Interviewer: What surface does this minibinder cover on its target, a bacterial HTH arsR-type domain-containing protein?

Target sequence: MESVFHALAHPARRQALRYLARESLTAGDLAARFDAAAPTMSRHFSILKEADLIREERRGTSRVYSLNASLAEEVLASVMTLLAIEKDAPE

Starting binder: SIEKIIKKLKKLEKKFSDNKDMRDMIKRKIRRVKEIREGGEEDSEEAQKKLKEIVIEVIDALIEYIENN

Designer: A mostly helical, hydrophobic patch bordered by charges. The binder's first helix lies against target Leu76 and Met80, while its third spans nonpolar residues and target Arg14, Arg18 and Arg22. Every structure and outcome here is a computed prediction, not a laboratory measurement.

Interviewer: Is the binder mutant Lys8→Glu/Lys11→Glu predicted to be enhancing, neutral or detrimental for affinity?

Designer: Strongly detrimental. Both first-helix lysines touch target Met80, and Lys8 forms a salt bridge with target Glu86. The mutant cannot be placed reliably, perhaps because Glu86 repels the new acids.

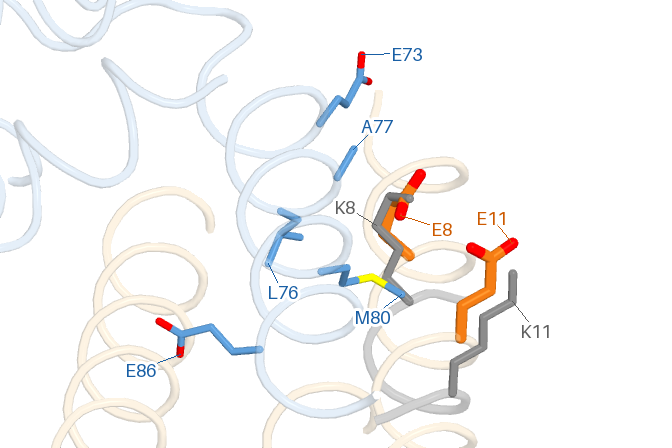
Lys8→Glu/Lys11→Glu near target Met80 and Glu86, with old side chains gray, new ones orange and target residues blue. Here and below, any dashes link polar atoms that lie close in one sampled model; the description keeps to bonds found in a majority of the models.

Interviewer: Does Lys8→Arg/Phe16→Leu leave predicted binding better or worse?

Designer: Far worse. Arg8 still lies against target Leu76, Ala77 and Met80 but lacks the salt bridge. Binder position 16 has no lasting target contact either way, and neither swap can be singled out.

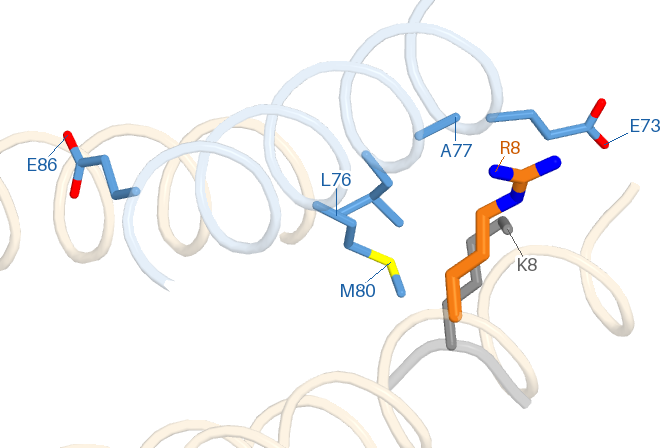
Lys8→Arg near target Leu76, Ala77, Met80 and Glu86.

Interviewer: True or false: Lys7→Arg/Glu53→Ser strengthens modelled binding.

Designer: True, and this becomes the incumbent, our best design so far. Binder position 7 stays off the interface. In the third helix, Ser53 gives up glutamate's salt bridge to target Arg22, while elsewhere binder Lys15 gains a hydrogen bond to the backbone of target Leu83. That trade doesn't clearly explain the gain.

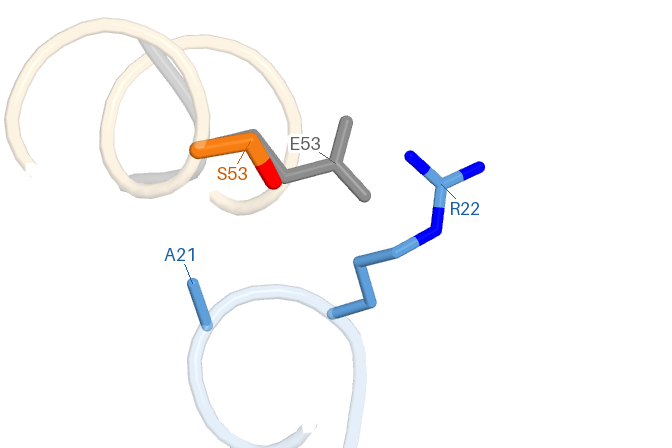
Glu53→Ser near target Ala21 and Arg22.

Interviewer: If we make Lys49→His/Ile59→Phe, do we lose predicted affinity?

Designer: Yes, it falls. His49 gains a hydrogen bond to target Ala21's backbone. Midway along the third helix, Phe59 leaves isoleucine's partners, target Ala72 and Leu76, and reaches target Phe5 and Leu8. The binder shifts, possibly to accommodate the ring.

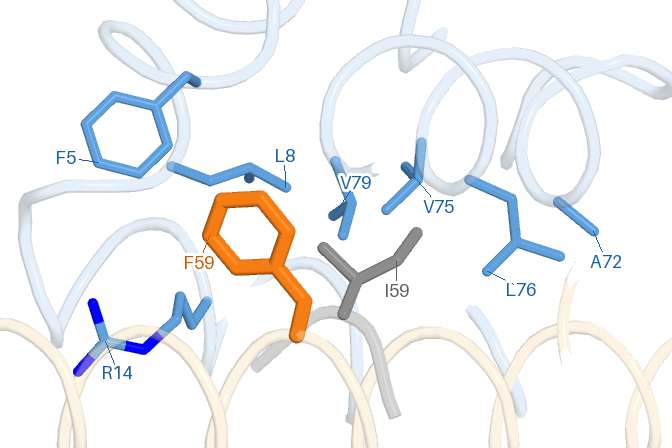
Ile59→Phe among target Phe5, Leu8, Ala72, Val75 and Leu76.

Interviewer: How would you classify the predicted effect of Lys49→Glu?

Designer: Strongly detrimental. Either side chain only grazes target Ala21 and Arg22, so local contacts don't explain it, though binder Lys8 loses its distant salt bridge.

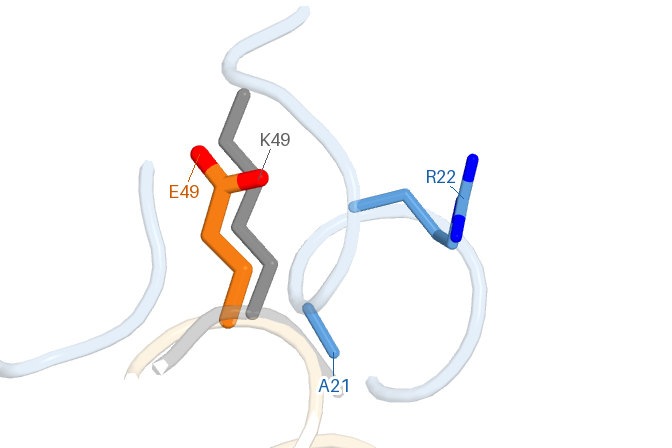
Lys49→Glu near target Ala21 and Arg22.

Interviewer: Is Glu67→Gln expected to bind better or worse than the incumbent?

Designer: Better, so it carries forward. Near the binder's end, glutamate only brushes target Ala9 and Arg14, whereas glutamine hydrogen-bonds to Ala9's backbone. Its amide can donate a hydrogen bond, which a carboxylate cannot, and that probably helps.

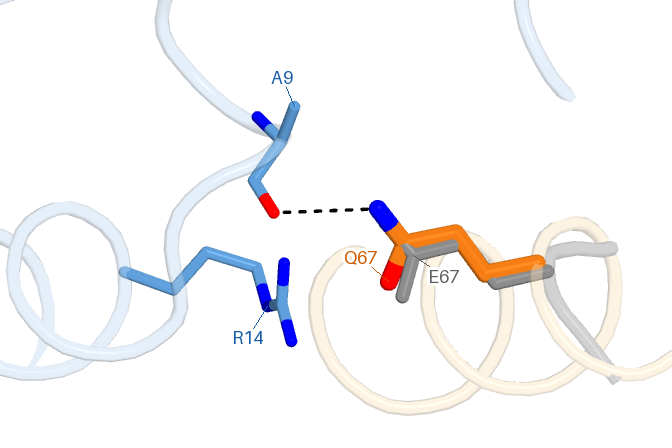
Glu67→Gln near target Ala9 and Arg14.

Interviewer: True or false: Lys49→Asp/Leu62→Phe strengthens predicted binding.

Designer: False; it gets much weaker. In the incumbent, Lys49 meets target Arg22, and Leu62 nestles against target Val79 and Leu83. The mutant has no dependable bound arrangement. The ring may crowd that patch, but an acid at 49 has already hurt on its own.

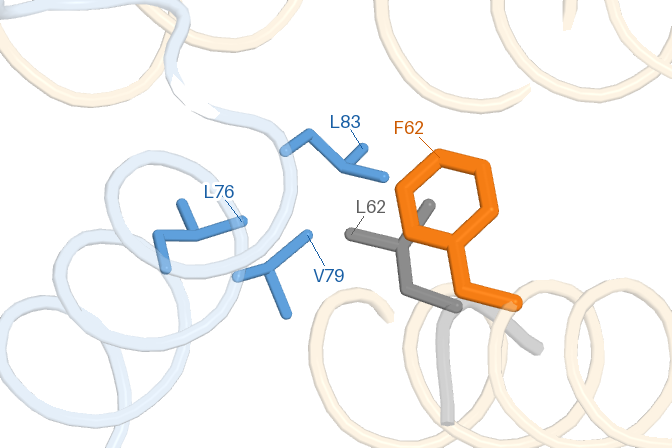
Leu62→Phe near target Leu76, Val79 and Leu83.

Interviewer: Does Leu12→Ser/Lys52→Arg cost us computed affinity?

Designer: No, it is about level, and the incumbent stays. Ser12 retains little of leucine's contact with target Met80. Arg52 keeps lysine's contacts with target Ala21, Leu67 and Ala69, adding a hydrogen bond to Ala21's backbone. The effects may cancel, or both may be small.

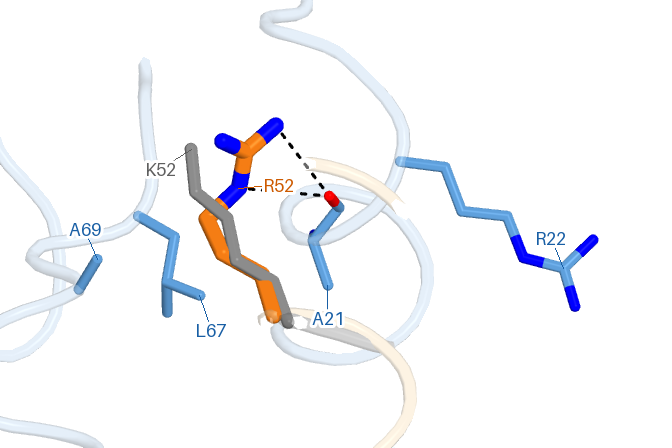
Lys52→Arg near target Ala21, Leu67 and Ala69.

Interviewer: Is Lys8→Tyr/Lys15→Ala enhancing, neutral or detrimental in the predictions?

Designer: Detrimental. Tyr8 still covers target Leu76 and Met80 but has no charge to pair with target Glu86. Ala15 still touches target Ile85 but loses the hydrogen bond to target Leu83. Either polar loss could matter.

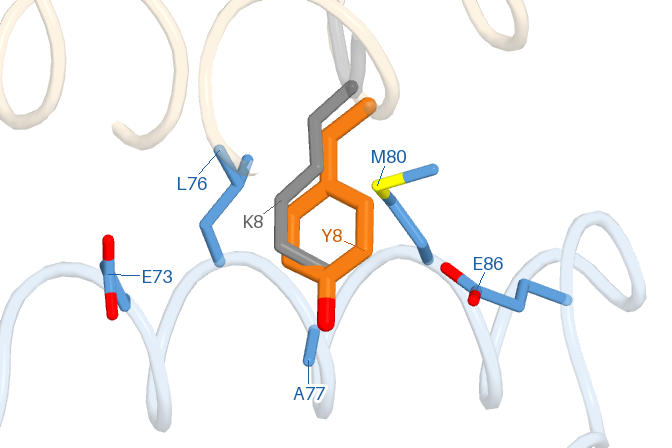
Lys8→Tyr near target Leu76, Met80 and Glu86.

Interviewer: Is modelled binding better or worse with Lys52→Leu/Glu57→Phe?

Designer: Much worse. Leu52 exchanges target Ala21 for Ala72, and Phe57 loses glutamate's faint contact with target Arg18 without finding another partner. Replacing charges with greasy groups may suit this edge poorly.

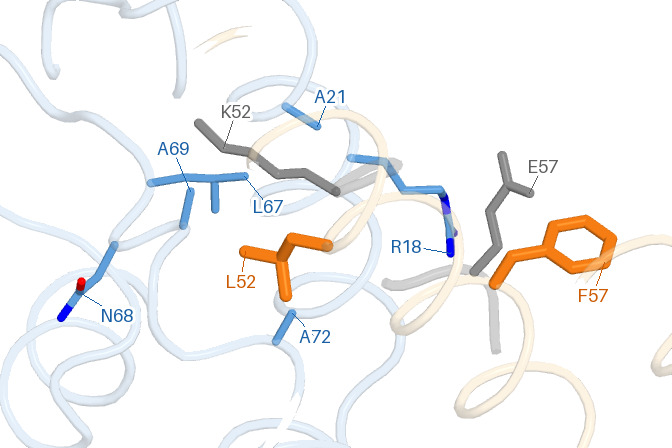
Lys52→Leu/Glu57→Phe near target Arg18, Ala21, Leu67 and Ala72.

Interviewer: True or false: Ser1→Gly/Lys15→Arg/Val58→Asp/Asp60→Leu improves predicted affinity.

Designer: False; it drops sharply, and no trustworthy placement emerges. Leucine cannot reproduce binder Asp60's salt bridges to target Arg14 and Arg18, and Asp58 puts a charge where valine skims target Leu76. Both are plausible causes, but the four swaps aren't separated.

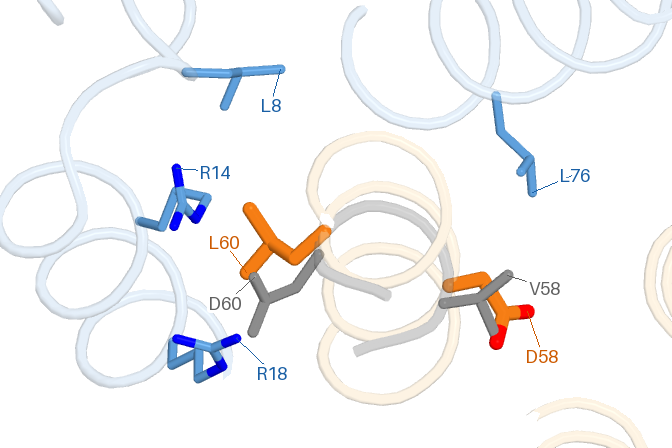
Val58→Asp/Asp60→Leu near target Arg14, Arg18 and Leu76.

Interviewer: If we make Lys8→Arg/Leu12→Ala/Arg31→Lys/Ile66→Met, do we lose predicted affinity?

Designer: No, we gain it, and all four join the incumbent. Arg8 keeps the salt bridge to target Glu86 and also rests against that residue. Ala12 retains target Met80 and adds Ile85. Met66 covers target Leu82 and Leu83 as isoleucine does, and position 31, in the second helix, stays off the interface. No single swap earns the credit, especially as Arg8 also appears in a much poorer mutant.

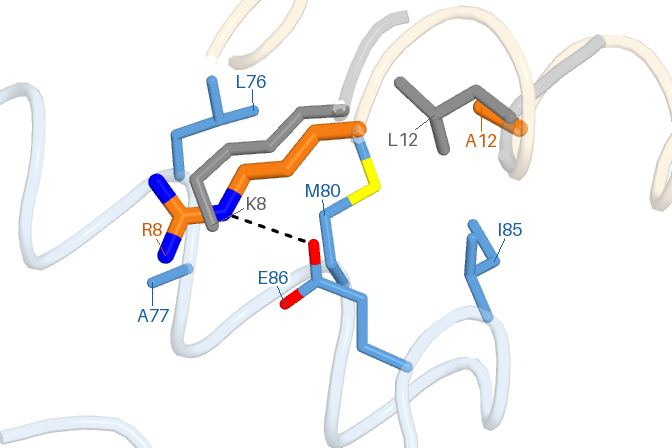
Lys8→Arg/Leu12→Ala near target Met80, Ile85 and Glu86.

Interviewer: How would you classify Glu57→Gln for computed affinity?

Designer: Neutral, so it isn't kept. Both side chains only skim target Arg18, suggesting this negative charge contributes little.

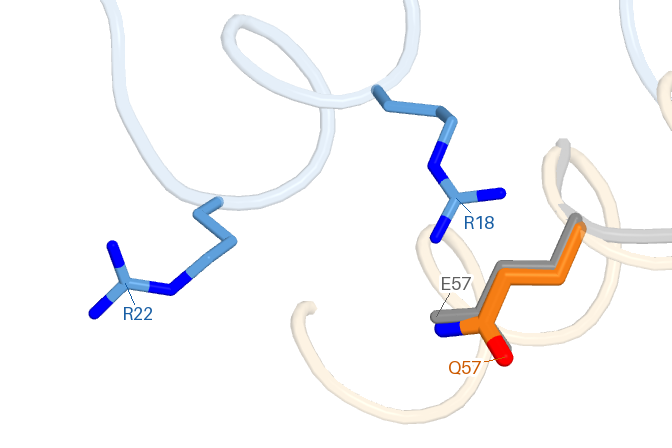
Glu57→Gln near target Arg18 and Arg22.

Interviewer: Does Lys15→His/Ile63→Val leave expected binding better or worse?

Designer: Neither; it looks about equal, and the incumbent stands. Val63 keeps target Leu8 and Arg14 and adds Val79. His15 stays against target Ile85 without the hydrogen bond to target Leu83, so that bond seems dispensable here.

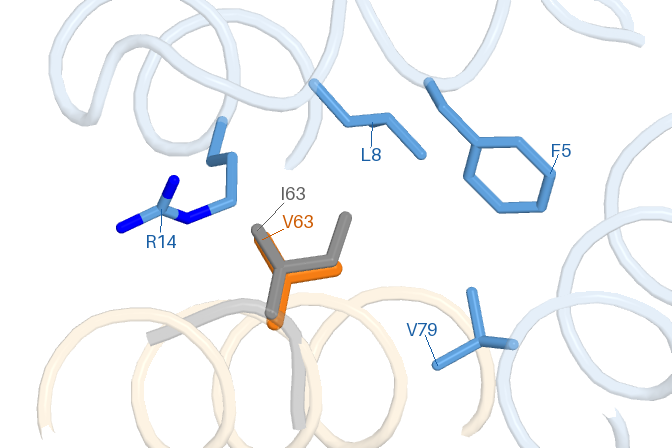
Ile63→Val near target Leu8, Arg14 and Val79.

Interviewer: True or false: Arg8→Asn/Lys15→Leu/Lys52→Met/Glu57→Asp strengthens modelled binding.

Designer: False; it is far weaker. Asp57 gains a salt bridge to target Arg18, and Met52 adds target Leu71 and Ala72. But Asn8 loses target Met80 and Glu86, Leu15 leaves target Ile85, and the binder shifts. New contacts apparently don't make up for those lost.

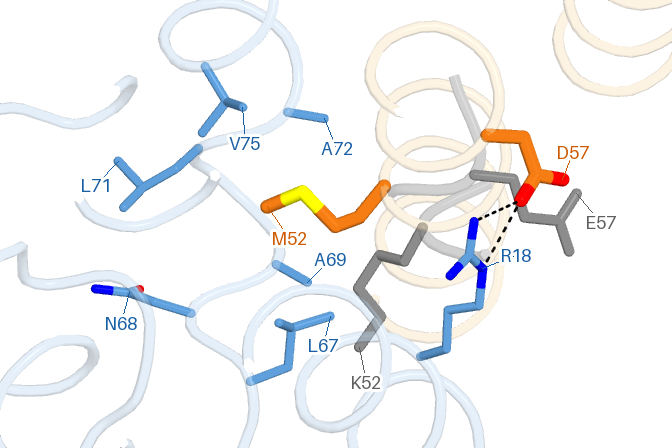
Lys52→Met/Glu57→Asp near target Arg18, Leu67, Leu71 and Ala72.

Interviewer: Do we lose predicted affinity with Lys11→Ala/Lys15→Tyr/Lys49→Phe/Lys52→Met?

Designer: Yes, it falls. Ala11 remains peripheral, and Tyr15 lacks lysine's hydrogen bond. Phe49 moves from the fringe of target Ala21 and Arg22 onto Leu67 and Ala69, while Met52 adds target Ala72. The contacts reveal no clear cause, though removing four positive charges may contribute.

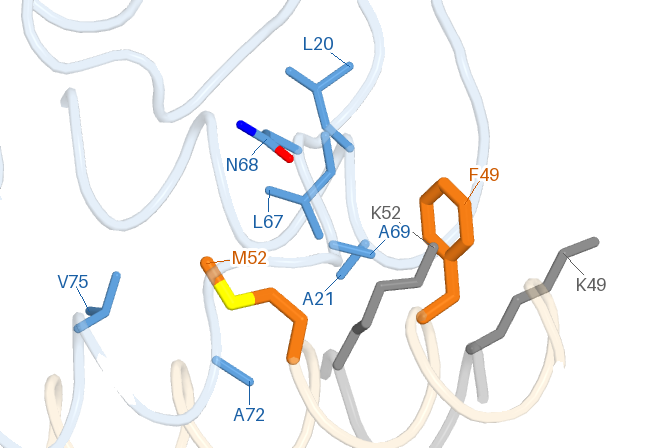
Lys49→Phe/Lys52→Met near target Ala21, Leu67, Ala69 and Ala72.

Interviewer: Which design comes out best overall?

Designer: The one carrying Lys7→Arg/Lys8→Arg/Leu12→Ala/Arg31→Lys/Glu53→Ser/Ile66→Met/Glu67→Gln. It is predicted to bind far better than the start, with a confidently modelled interface.

Final binder: SIEKIIRRLKKAEKKFSDNKDMRDMIKRKIKRVKEIREGGEEDSEEAQKKLKSIVIEVIDALIEYMQNN

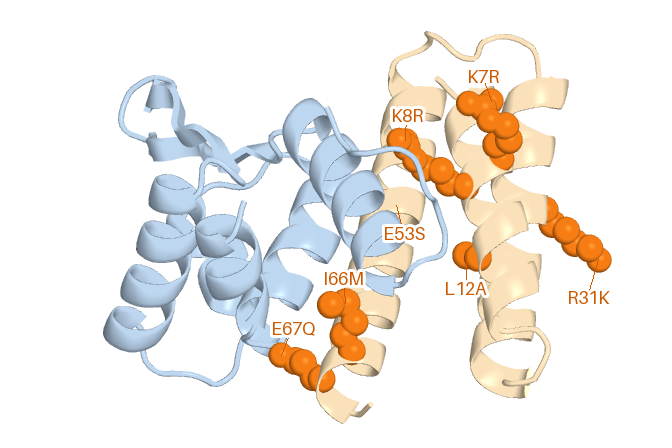
The final complex, with the target pale blue, the binder pale orange and side chains that differ from the start as orange spheres.

Interviewer: What does this target want from a binder?

Designer: The predictions favor a largely aliphatic face on the third helix. Binder Val55, Ile56, Ile59, Leu62, Ile63 and Met66 cover the target's nonpolar patch, including Leu17, Val75, Leu76, Val79 and Leu83. Around it, they favor matched polar groups: a positive side chain at binder position 8 that reaches target Glu86, an amide at 67 for the backbone of target Ala9, and probably an acid at 60 for target Arg14 and Arg18. Binder positions 12 and 53 can be small, at least alongside their companion swaps.

They also favor keeping lysine at 49 and a positive residue at 52. They weigh against acids at 8, 11, 49 and 58, aromatic rings at 59 and 62, and greasy replacements at 52. Of those warnings, only glutamate at 49 rests on a swap made alone.